# Tuning a minibinder against a bacterial mRNA interferase

The target is an mRNA interferase, a bacterial enzyme that cuts messenger RNA, and the sequence here may be a single domain of it. The binder is a helical miniprotein of 68 residues. All the structures and binding outcomes below come from computation rather than measurement.

Target sequence: MSVNPGDIVTVDFPGVTGIKRRPAVVLSSATYHANRPDVIIGLITSQRKRLGVTDYVLQDWQAAGLRVASAFRSFIVTLPPSANLVRIGHLSERDWQGIRDCINLALER

Starting binder: QKIEDMTTEELGQHMMNRYKASGNDVADLRKFVKKHVLGLDLSDLEVWFQQQGPEGVALFKEIEKAAQ

Folding the sequences together gives this model.
Amino acid sequence: MSVNPGDIVTVDFPGVTGIKRRPAVVLSSATYHANRPDVIIGLITSQRKRLGVTDYVLQDWQAAGLRVASAFRSFIVTLPPSANLVRIGHLSERDWQGIRDCINLALER
Amino acid sequence: QKIEDMTTEELGQHMMNRYKASGNDVADLRKFVKKHVLGLDLSDLEVWFQQQGPEGVALFKEIEKAAQ
Repeated sequence: MSVNPGDIVTVDFPGVTGIKRRPAVVLSSATYHANRPDVIIGLITSQRKRLGVTDYVLQDWQAAGLRVASAFRSFIVTLPPSANLVRIGHLSERDWQGIRDCINLALER
Repeated sequence: QKIEDMTTEELGQHMMNRYKASGNDVADLRKFVKKHVLGLDLSDLEVWFQQQGPEGVALFKEIEKAAQ
């Protein structure tokens, strides 16, 4: 399946008691996808409390395809093709930039 | 720092530290969960505890059980 940076997806994510579906944002570029089989994602959560300074509260969550108010978590991982990514939407420009700013804050750049 | 002001990661670390310091006292853990964790969406804590390896996985199972 082809996904693009800024896409909102659901993925199979390992939980303690089994595989669970989690919302996530695709962070990896087209260049990454052309050269590697995996996808880099950041988790999305509906829990907007207990966020750290490098987490980002989405402003346009509904337009992005999410059913509830949500935030980007500074929890970034690579996932294999077997993670069953299903695209459900795409971030607004301002939310994409907000997430990039949080990532830049977390990663010395 | 108050429990309710902790980030998910701080709360997870606090709970793990508390559990180890108590000598893995499940009764103390259950009291803490019912006081501070009951009603919380556990999905983010689950991810954090899973990252801690088998010890974290075992502890999260007790947390989930105590939270219902």

The site on the target combines hydrophobic residues (Phe13, Val16, Leu43, Phe75), basic ones (Lys20, Arg22, Arg50, Arg73) and the polar Thr45 and Gln47. The binder's third helix lies across it, while its N-terminal stretch meets target Arg50 and its fourth helix reaches target Val16. Each mutant is made from, and compared with, the working design, meaning the best one so far.

## 1. Ile3 and Gly39

With proline in place of Ile3 and lysine in place of Gly39, the binder is predicted to gain affinity. Pro3, in the opening loop, keeps isoleucine's backbone hydrogen bond to target Arg50, and position 39 in helix 3 makes no lasting contact with the target before or after. Binder Thr7 now rests against target Leu51, while binder Leu11 leaves target Arg50.

Proline may stiffen the loop, and replacing glycine may steady the helix, but their contributions cannot be separated. This mutant becomes the working design.

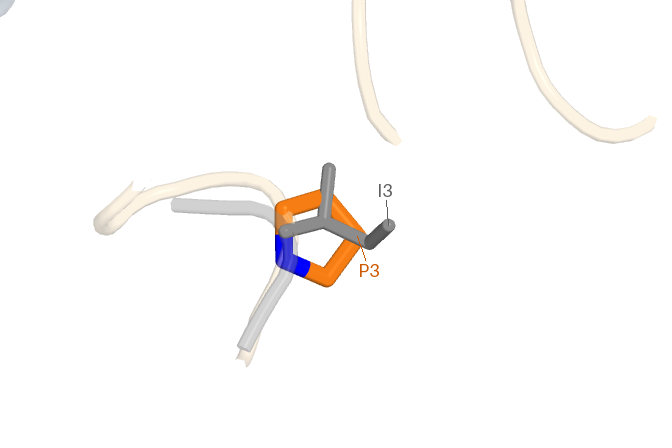
Proline in place of Ile3, with the old side chain gray and the new one orange; target residues, blue in these close-ups, are too distant to appear here. Throughout, dashed lines are the polar contacts of just the one model drawn; the discussion ignores those that don't recur across predictions.

## 2. Thr7 and Gln51

Asparagine in place of Thr7, with serine in place of Gln51, is likely a large setback. Thr7, just before helix 1, lies against target Arg50 and Leu51, and Gln51 in helix 3 against target Phe75. The mutant cannot be placed reliably on the target. Asparagine lacks threonine's methyl group and serine is shorter than glutamine, so either could cost contact. Both are dropped.

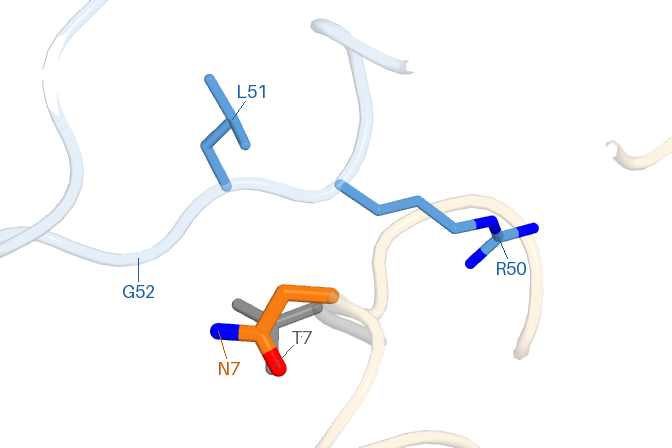
Asparagine in place of Thr7, overlaid on the earlier pose near target Arg50, Leu51 and Gly52.

## 3. Met16

Arginine in place of Met16 leaves predicted binding about where it was. Neither side chain at this helix 1 position stays in touch with the target, which probably explains why the added charge matters so little. The working design keeps methionine.

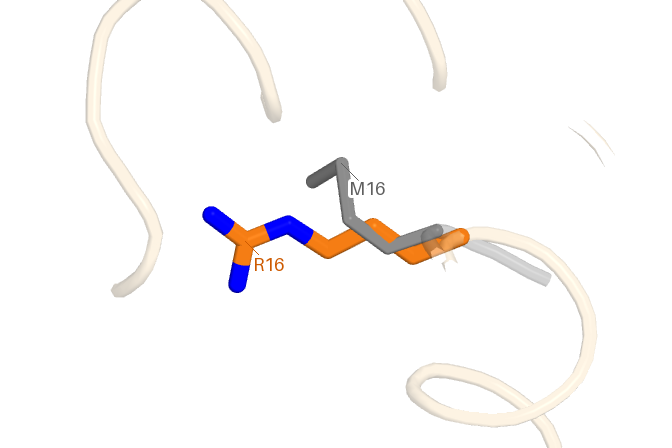
Arginine in place of Met16, with no target residue near enough to draw.

## 4. Lys20 and Ala67

With isoleucine in place of the binder's Lys20 and lysine in place of Ala67, the binder is expected to bind far more weakly. Neither original residue, in helix 1 and the closing loop respectively, has a persistent target contact, yet the mutant's placement becomes uncertain. The contacts do not explain this result, and neither mutation is kept.

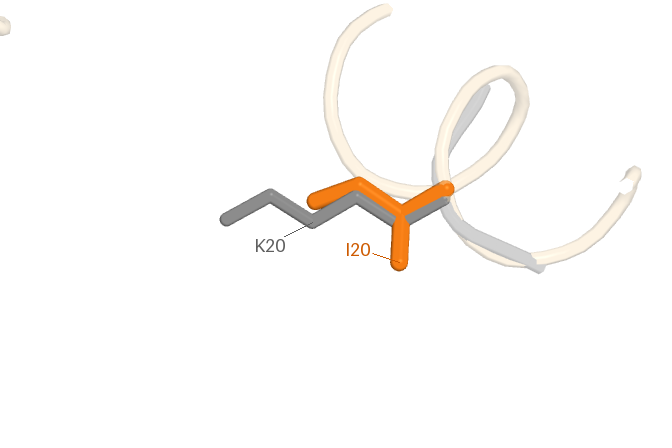
Isoleucine in place of binder Lys20, overlaid on the earlier pose, with no target residue in range.

## 5. Glu46

Glutamine in place of Glu46 sharply reduces predicted affinity. From helix 3, the glutamate nestles against target Gly15 and Val16, hydrogen-bonds to the backbone of that valine and forms a salt bridge with target Lys20. With glutamine, no dependable complex emerges. Since the two side chains are nearly the same shape, the negative charge is probably what matters. Glu46 stays.

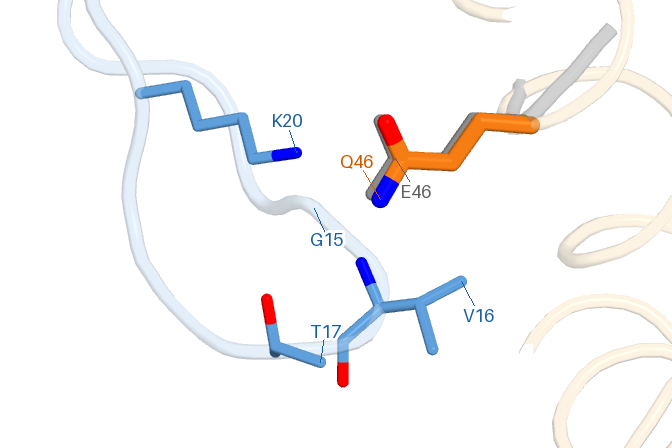
Glutamine in place of Glu46, overlaid on the earlier pose beside target Gly15, Val16, Thr17 and Lys20.

## 6. Val47 and Gln51

Arginine in place of Val47, together with glutamate in place of Gln51, probably does considerable harm to predicted binding. Val47 sits against target Phe13 and Phe75, and Gln51, one helical turn along, shares the latter ring. The mutant has no convincing binding mode. Charges are costly to bury against aromatic surface, though either mutation could be responsible, and both are discarded.

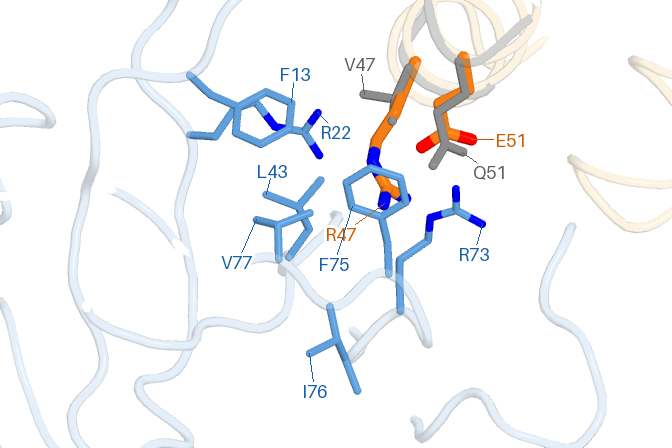
Arginine in place of Val47 and glutamate in place of Gln51, overlaid on the earlier pose near target Phe13, Arg22, Leu43, Arg73 and Phe75.

## 7. Phe60

Placed in the working design, tyrosine in place of Phe60 scarcely shifts predicted binding. Either ring leans from helix 4 onto target Val16, so the hydroxyl seems to add little. Binder Thr7 slips off target Leu51 and binder Asp44 fits less closely against target Thr45, at no evident cost. Phenylalanine remains.

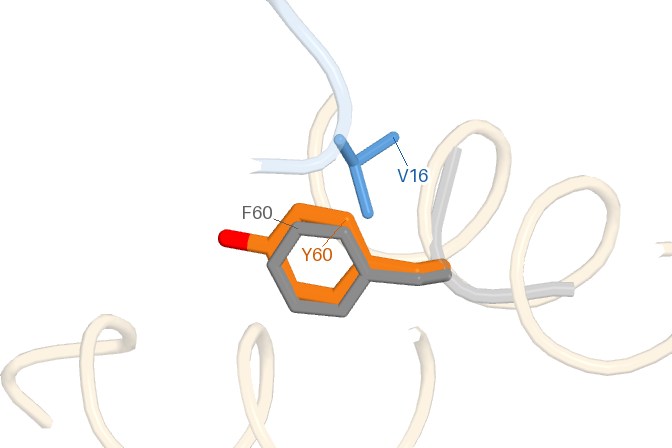
Tyrosine in place of Phe60, beside target Val16.

## 8. Leu40 and Ser43

Given methionine in place of Leu40 and glutamine in place of Ser43, the binder is predicted to bind more weakly. Both positions are in helix 3, where Leu40 only grazes target Gln47 and Arg50, and Ser43 just reaches target Arg22. Longer side chains might seem able to close those gaps, but the mutant's position is too uncertain to show any new contacts. The pair is set aside.

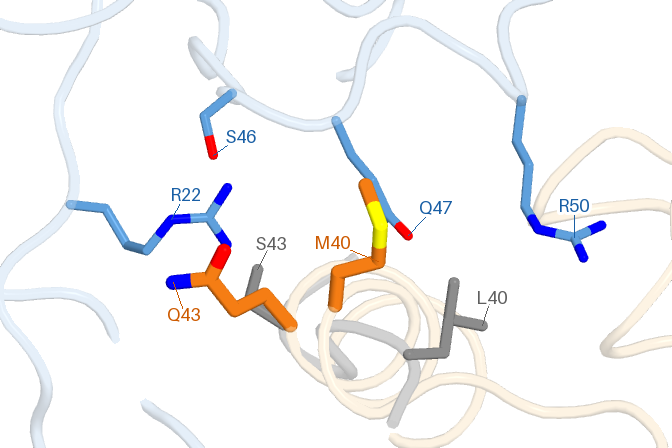
Methionine in place of Leu40 and glutamine in place of Ser43, overlaid on the earlier pose near target Arg22, Ser46, Gln47 and Arg50.

## 9. Thr8

Lysine in place of Thr8 strongly lowers computed affinity. Thr8, at the start of helix 1, makes a backbone-to-backbone hydrogen bond with target Arg50. Lysine has the same backbone atoms, yet the mutant finds no trustworthy fit. A compact side chain may be needed for the chains to approach this closely, so the working design's threonine is worth noting, and it stays.

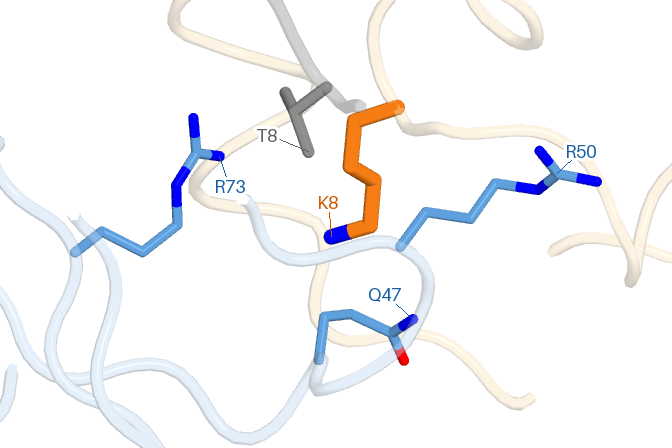
Lysine in place of Thr8, with target Gln47, Arg50 and Arg73.

## 10. Glu4 and Gln51

Serine in place of Glu4, with tyrosine in place of Gln51, is likely a major step backward. Glu4 in the opening loop only brushes target Arg50, while Gln51 lies against target Phe75. The resulting complex is poorly defined. Losing an acid near the arginine could hurt, as could crowding the phenylalanine with another ring. Neither mutation is carried forward.

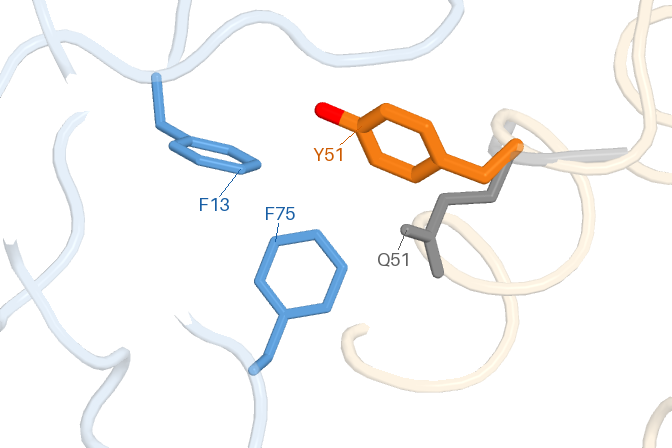
Tyrosine in place of Gln51, overlaid on the earlier pose beside target Phe13 and Phe75.

## 11. Leu40 and Gln50

Tyrosine in place of Leu40 and glutamate in place of Gln50 together shift predicted binding unfavorably. Tyr40 settles against target Ser46 and Gln47. Binder Leu11 and the backbone of binder His36 engage target Arg50, and binder Asp41 hydrogen-bonds to target Gln47, although binder Thr7 leaves target Leu51.

Further along helix 3, Gln50 had touched target Gly15 and hydrogen-bonded to the backbone of target Pro14, whereas Glu50 merely skims target Val16. Glutamate cannot donate a hydrogen bond to a backbone carbonyl, which may outweigh the gains. The working design is unchanged.

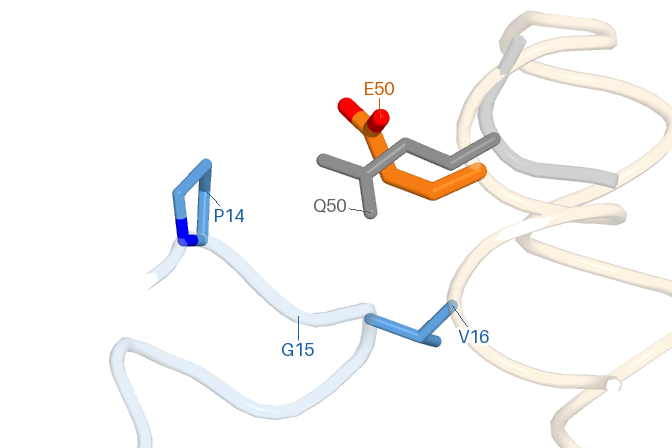
Glutamate in place of Gln50, near target Pro14, Gly15 and Val16.

## 12. Leu40 and Phe60

With lysine in place of Leu40 and tyrosine in place of Phe60, the binder is expected to bind far more strongly. Lys40 lies along target Gln47, which leucine hardly reached, and Tyr60 keeps the contact with target Val16. Binder Leu11 and His36 engage target Arg50, and binder Asp41 hydrogen-bonds to target Gln47.

Tyr60 alone was neutral, so lysine is the likelier source of the gain, perhaps because its flexible chain and charged tip suit this polar edge. The surrounding contacts also appeared in mutant 11, however, so they do not guarantee improvement. Both mutations enter the working design.

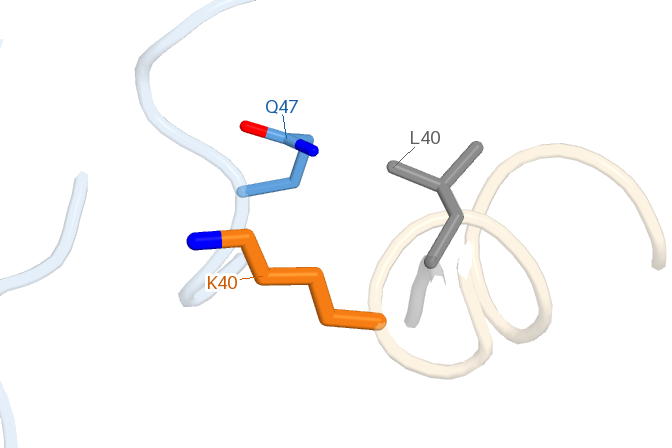
Lysine in place of Leu40 beside target Gln47, with the old binder overlaid on the new pose.

## 13. Asp41 and Asp44

Glutamate in place of Asp41 and glutamine in place of Asp44 greatly reduce predicted affinity. Asp41 bonds to target Gln47 and pairs with target Arg50. A turn along helix 3, Asp44 forms salt bridges with target Arg22 and Arg73 and a hydrogen bond with target Thr45. The mutant no longer docks convincingly. Extra length at either position or lost charge at 44 could upset this network, and both aspartates stay.

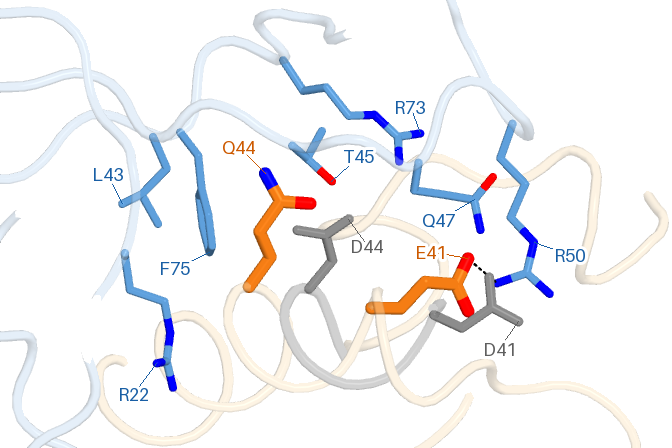
Glutamate in place of Asp41 and glutamine in place of Asp44, among target Arg22, Thr45, Gln47, Arg50 and Arg73.

## 14. Val47

Alanine in place of Val47 is likely a severe setback, and it leaves the binder's placement in doubt. Alanine lacks the branches with which valine meets target Phe13 and Phe75. Together with mutant 6, this suggests that the spot needs a nonpolar side chain large enough to fill it. Valine is retained.

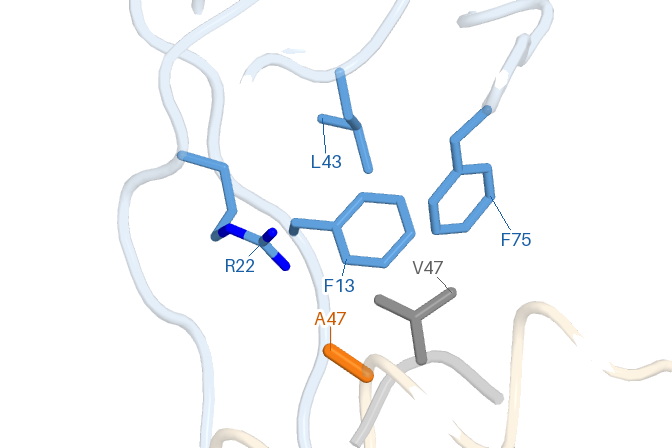
Alanine in place of Val47, facing target Phe13, Arg22, Leu43 and Phe75.

## 15. Thr8 and Ser43

Aspartate in place of Thr8, combined with tyrosine in place of Ser43, shifts predicted binding steeply downward. The original residues make backbone hydrogen bonds, Thr8 with target Arg50 and Ser43 with target Arg22, and the mutant yields no reliable arrangement. A charge at 8 or a bulky ring at 43 might obstruct these close approaches. Neither is adopted.

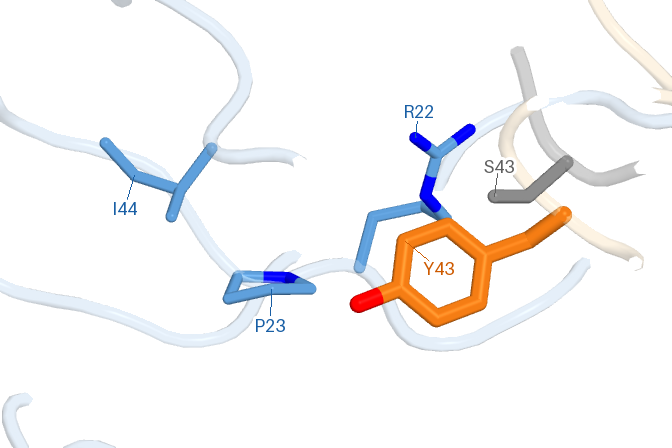
Tyrosine in place of Ser43, near target Arg22, Pro23 and Ile44.

## 16. Thr8

With glutamate in place of Thr8, the binder is predicted to bind much more weakly. An acid might look well suited to the neighborhood of target Arg50, but no credible complex results. Positive and negative replacements have now both fared badly, suggesting that threonine's small, neutral, branched form supports the backbone contact. It stays.

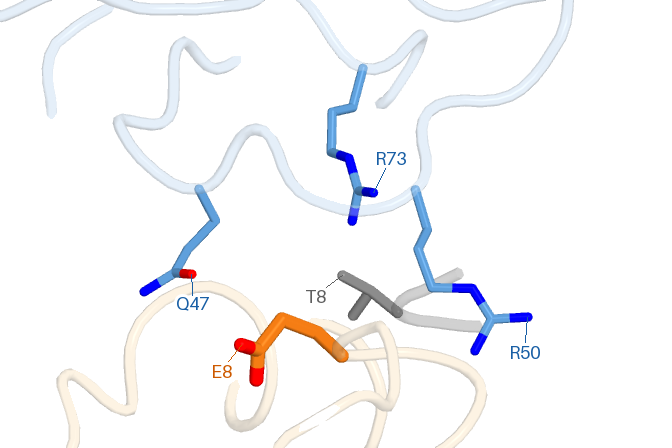
Glutamate in place of Thr8, with target Gln47, Arg50 and Arg73.

## 17. Ser43

Aspartate in place of Ser43 enhances predicted affinity. It keeps the backbone hydrogen bond to target Arg22 and adds a salt bridge with target Lys20. Its neighbors adjust: binder Glu46 takes over from Asp44 in pairing with target Arg22 and lies less snugly against target Lys20, and binder Gln50 loses its bond to target Pro14.

A short acid seems to suit this basic patch, whereas the larger, neutral glutamine and tyrosine appeared only in weaker double mutants. Asp43 joins the working design.

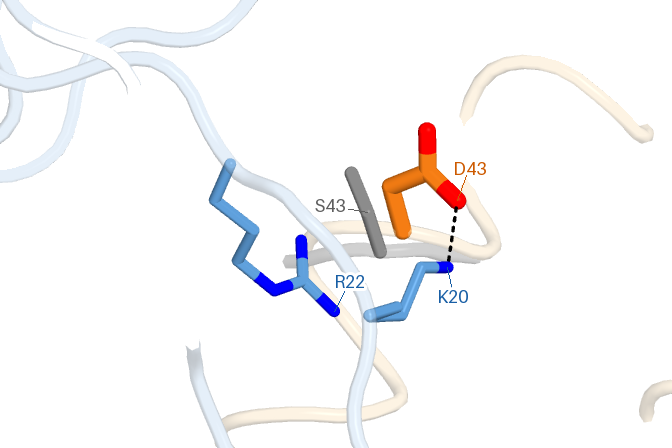
Aspartate in place of Ser43, beside target Lys20 and Arg22.

## 18. Lys40 and Tyr60

Methionine in place of Lys40, with tryptophan in place of Tyr60, is likely a large loss. Trp60 still meets target Val16, but Met40 lies against target Arg50 instead of Gln47. Binder His36 loses its bond to that arginine, while binder Asp41 loses both its close fit against it and its bond to target Gln47.

Binder Asp44 regains target Arg22 and binder Gln50 regains target Pro14, apparently without compensating. The losses cluster around position 40, though tryptophan cannot be cleared of blame. Both mutations are dropped.

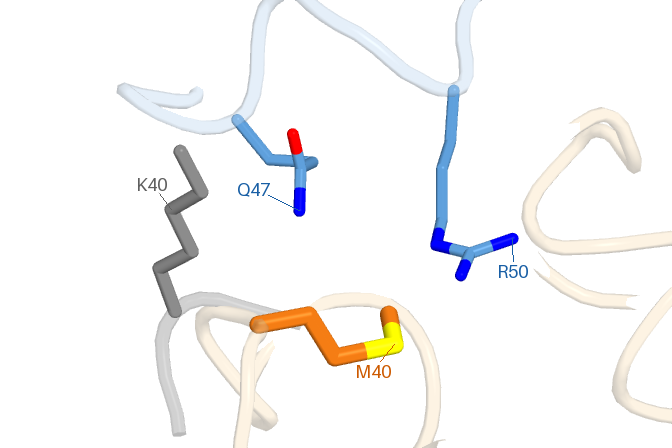
Methionine in place of Lys40, near target Gln47 and Arg50.

## The resulting design

The best design overall is mutant 17, carrying Pro3, Lys39, Lys40, Asp43 and Tyr60. It is predicted to bind far better than the starting binder, with a confidently modelled interface.

Final binder: QKPEDMTTEELGQHMMNRYKASGNDVADLRKFVKKHVLKKDLDDLEVWFQQQGPEGVALYKEIEKAAQ

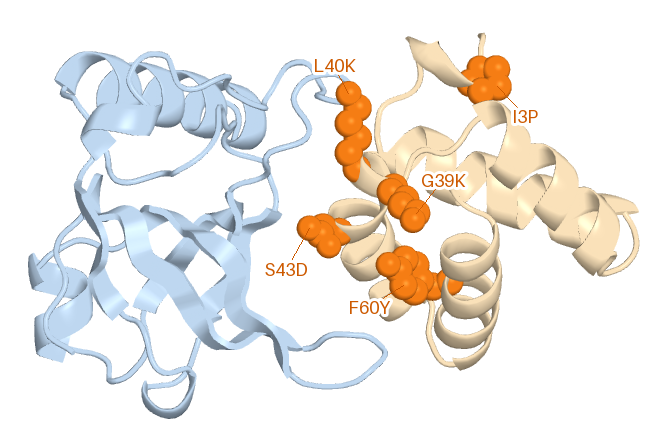
The final complex, with the target pale blue, the binder pale orange and the side chains that differ from the start as orange spheres.

## What this target wants

The predictions favor an acidic face on helix 3. Binder Asp41 pairs with target Arg50, Asp43 with target Lys20, Asp44 with target Arg73, and Glu46 with target Lys20 and Arg22. The evidence is clearest at 43 and 46, where single mutations isolate the effect.

Beside these acids, they favor valine at binder position 47, which ends up against target Leu43 and Phe75. Glutamines at 50 and 51 meet the target's Gly15 loop and Phe75, though they were only changed in double mutants. At the edges, lysine at 40 appears to suit target Gln47, phenylalanine or tyrosine at 60 covers target Val16, and threonine at 8 belongs to an N-terminal stretch that holds target Arg50 largely through backbone bonds.

The predictions argue against neutralizing Glu46, shrinking Val47 or putting a long, charged side chain of either sign at 8. Paired mutations also counsel caution with methionine at 40, bulk at 43 and charge at 47, and show that even positions away from the interface cannot be assumed free to change.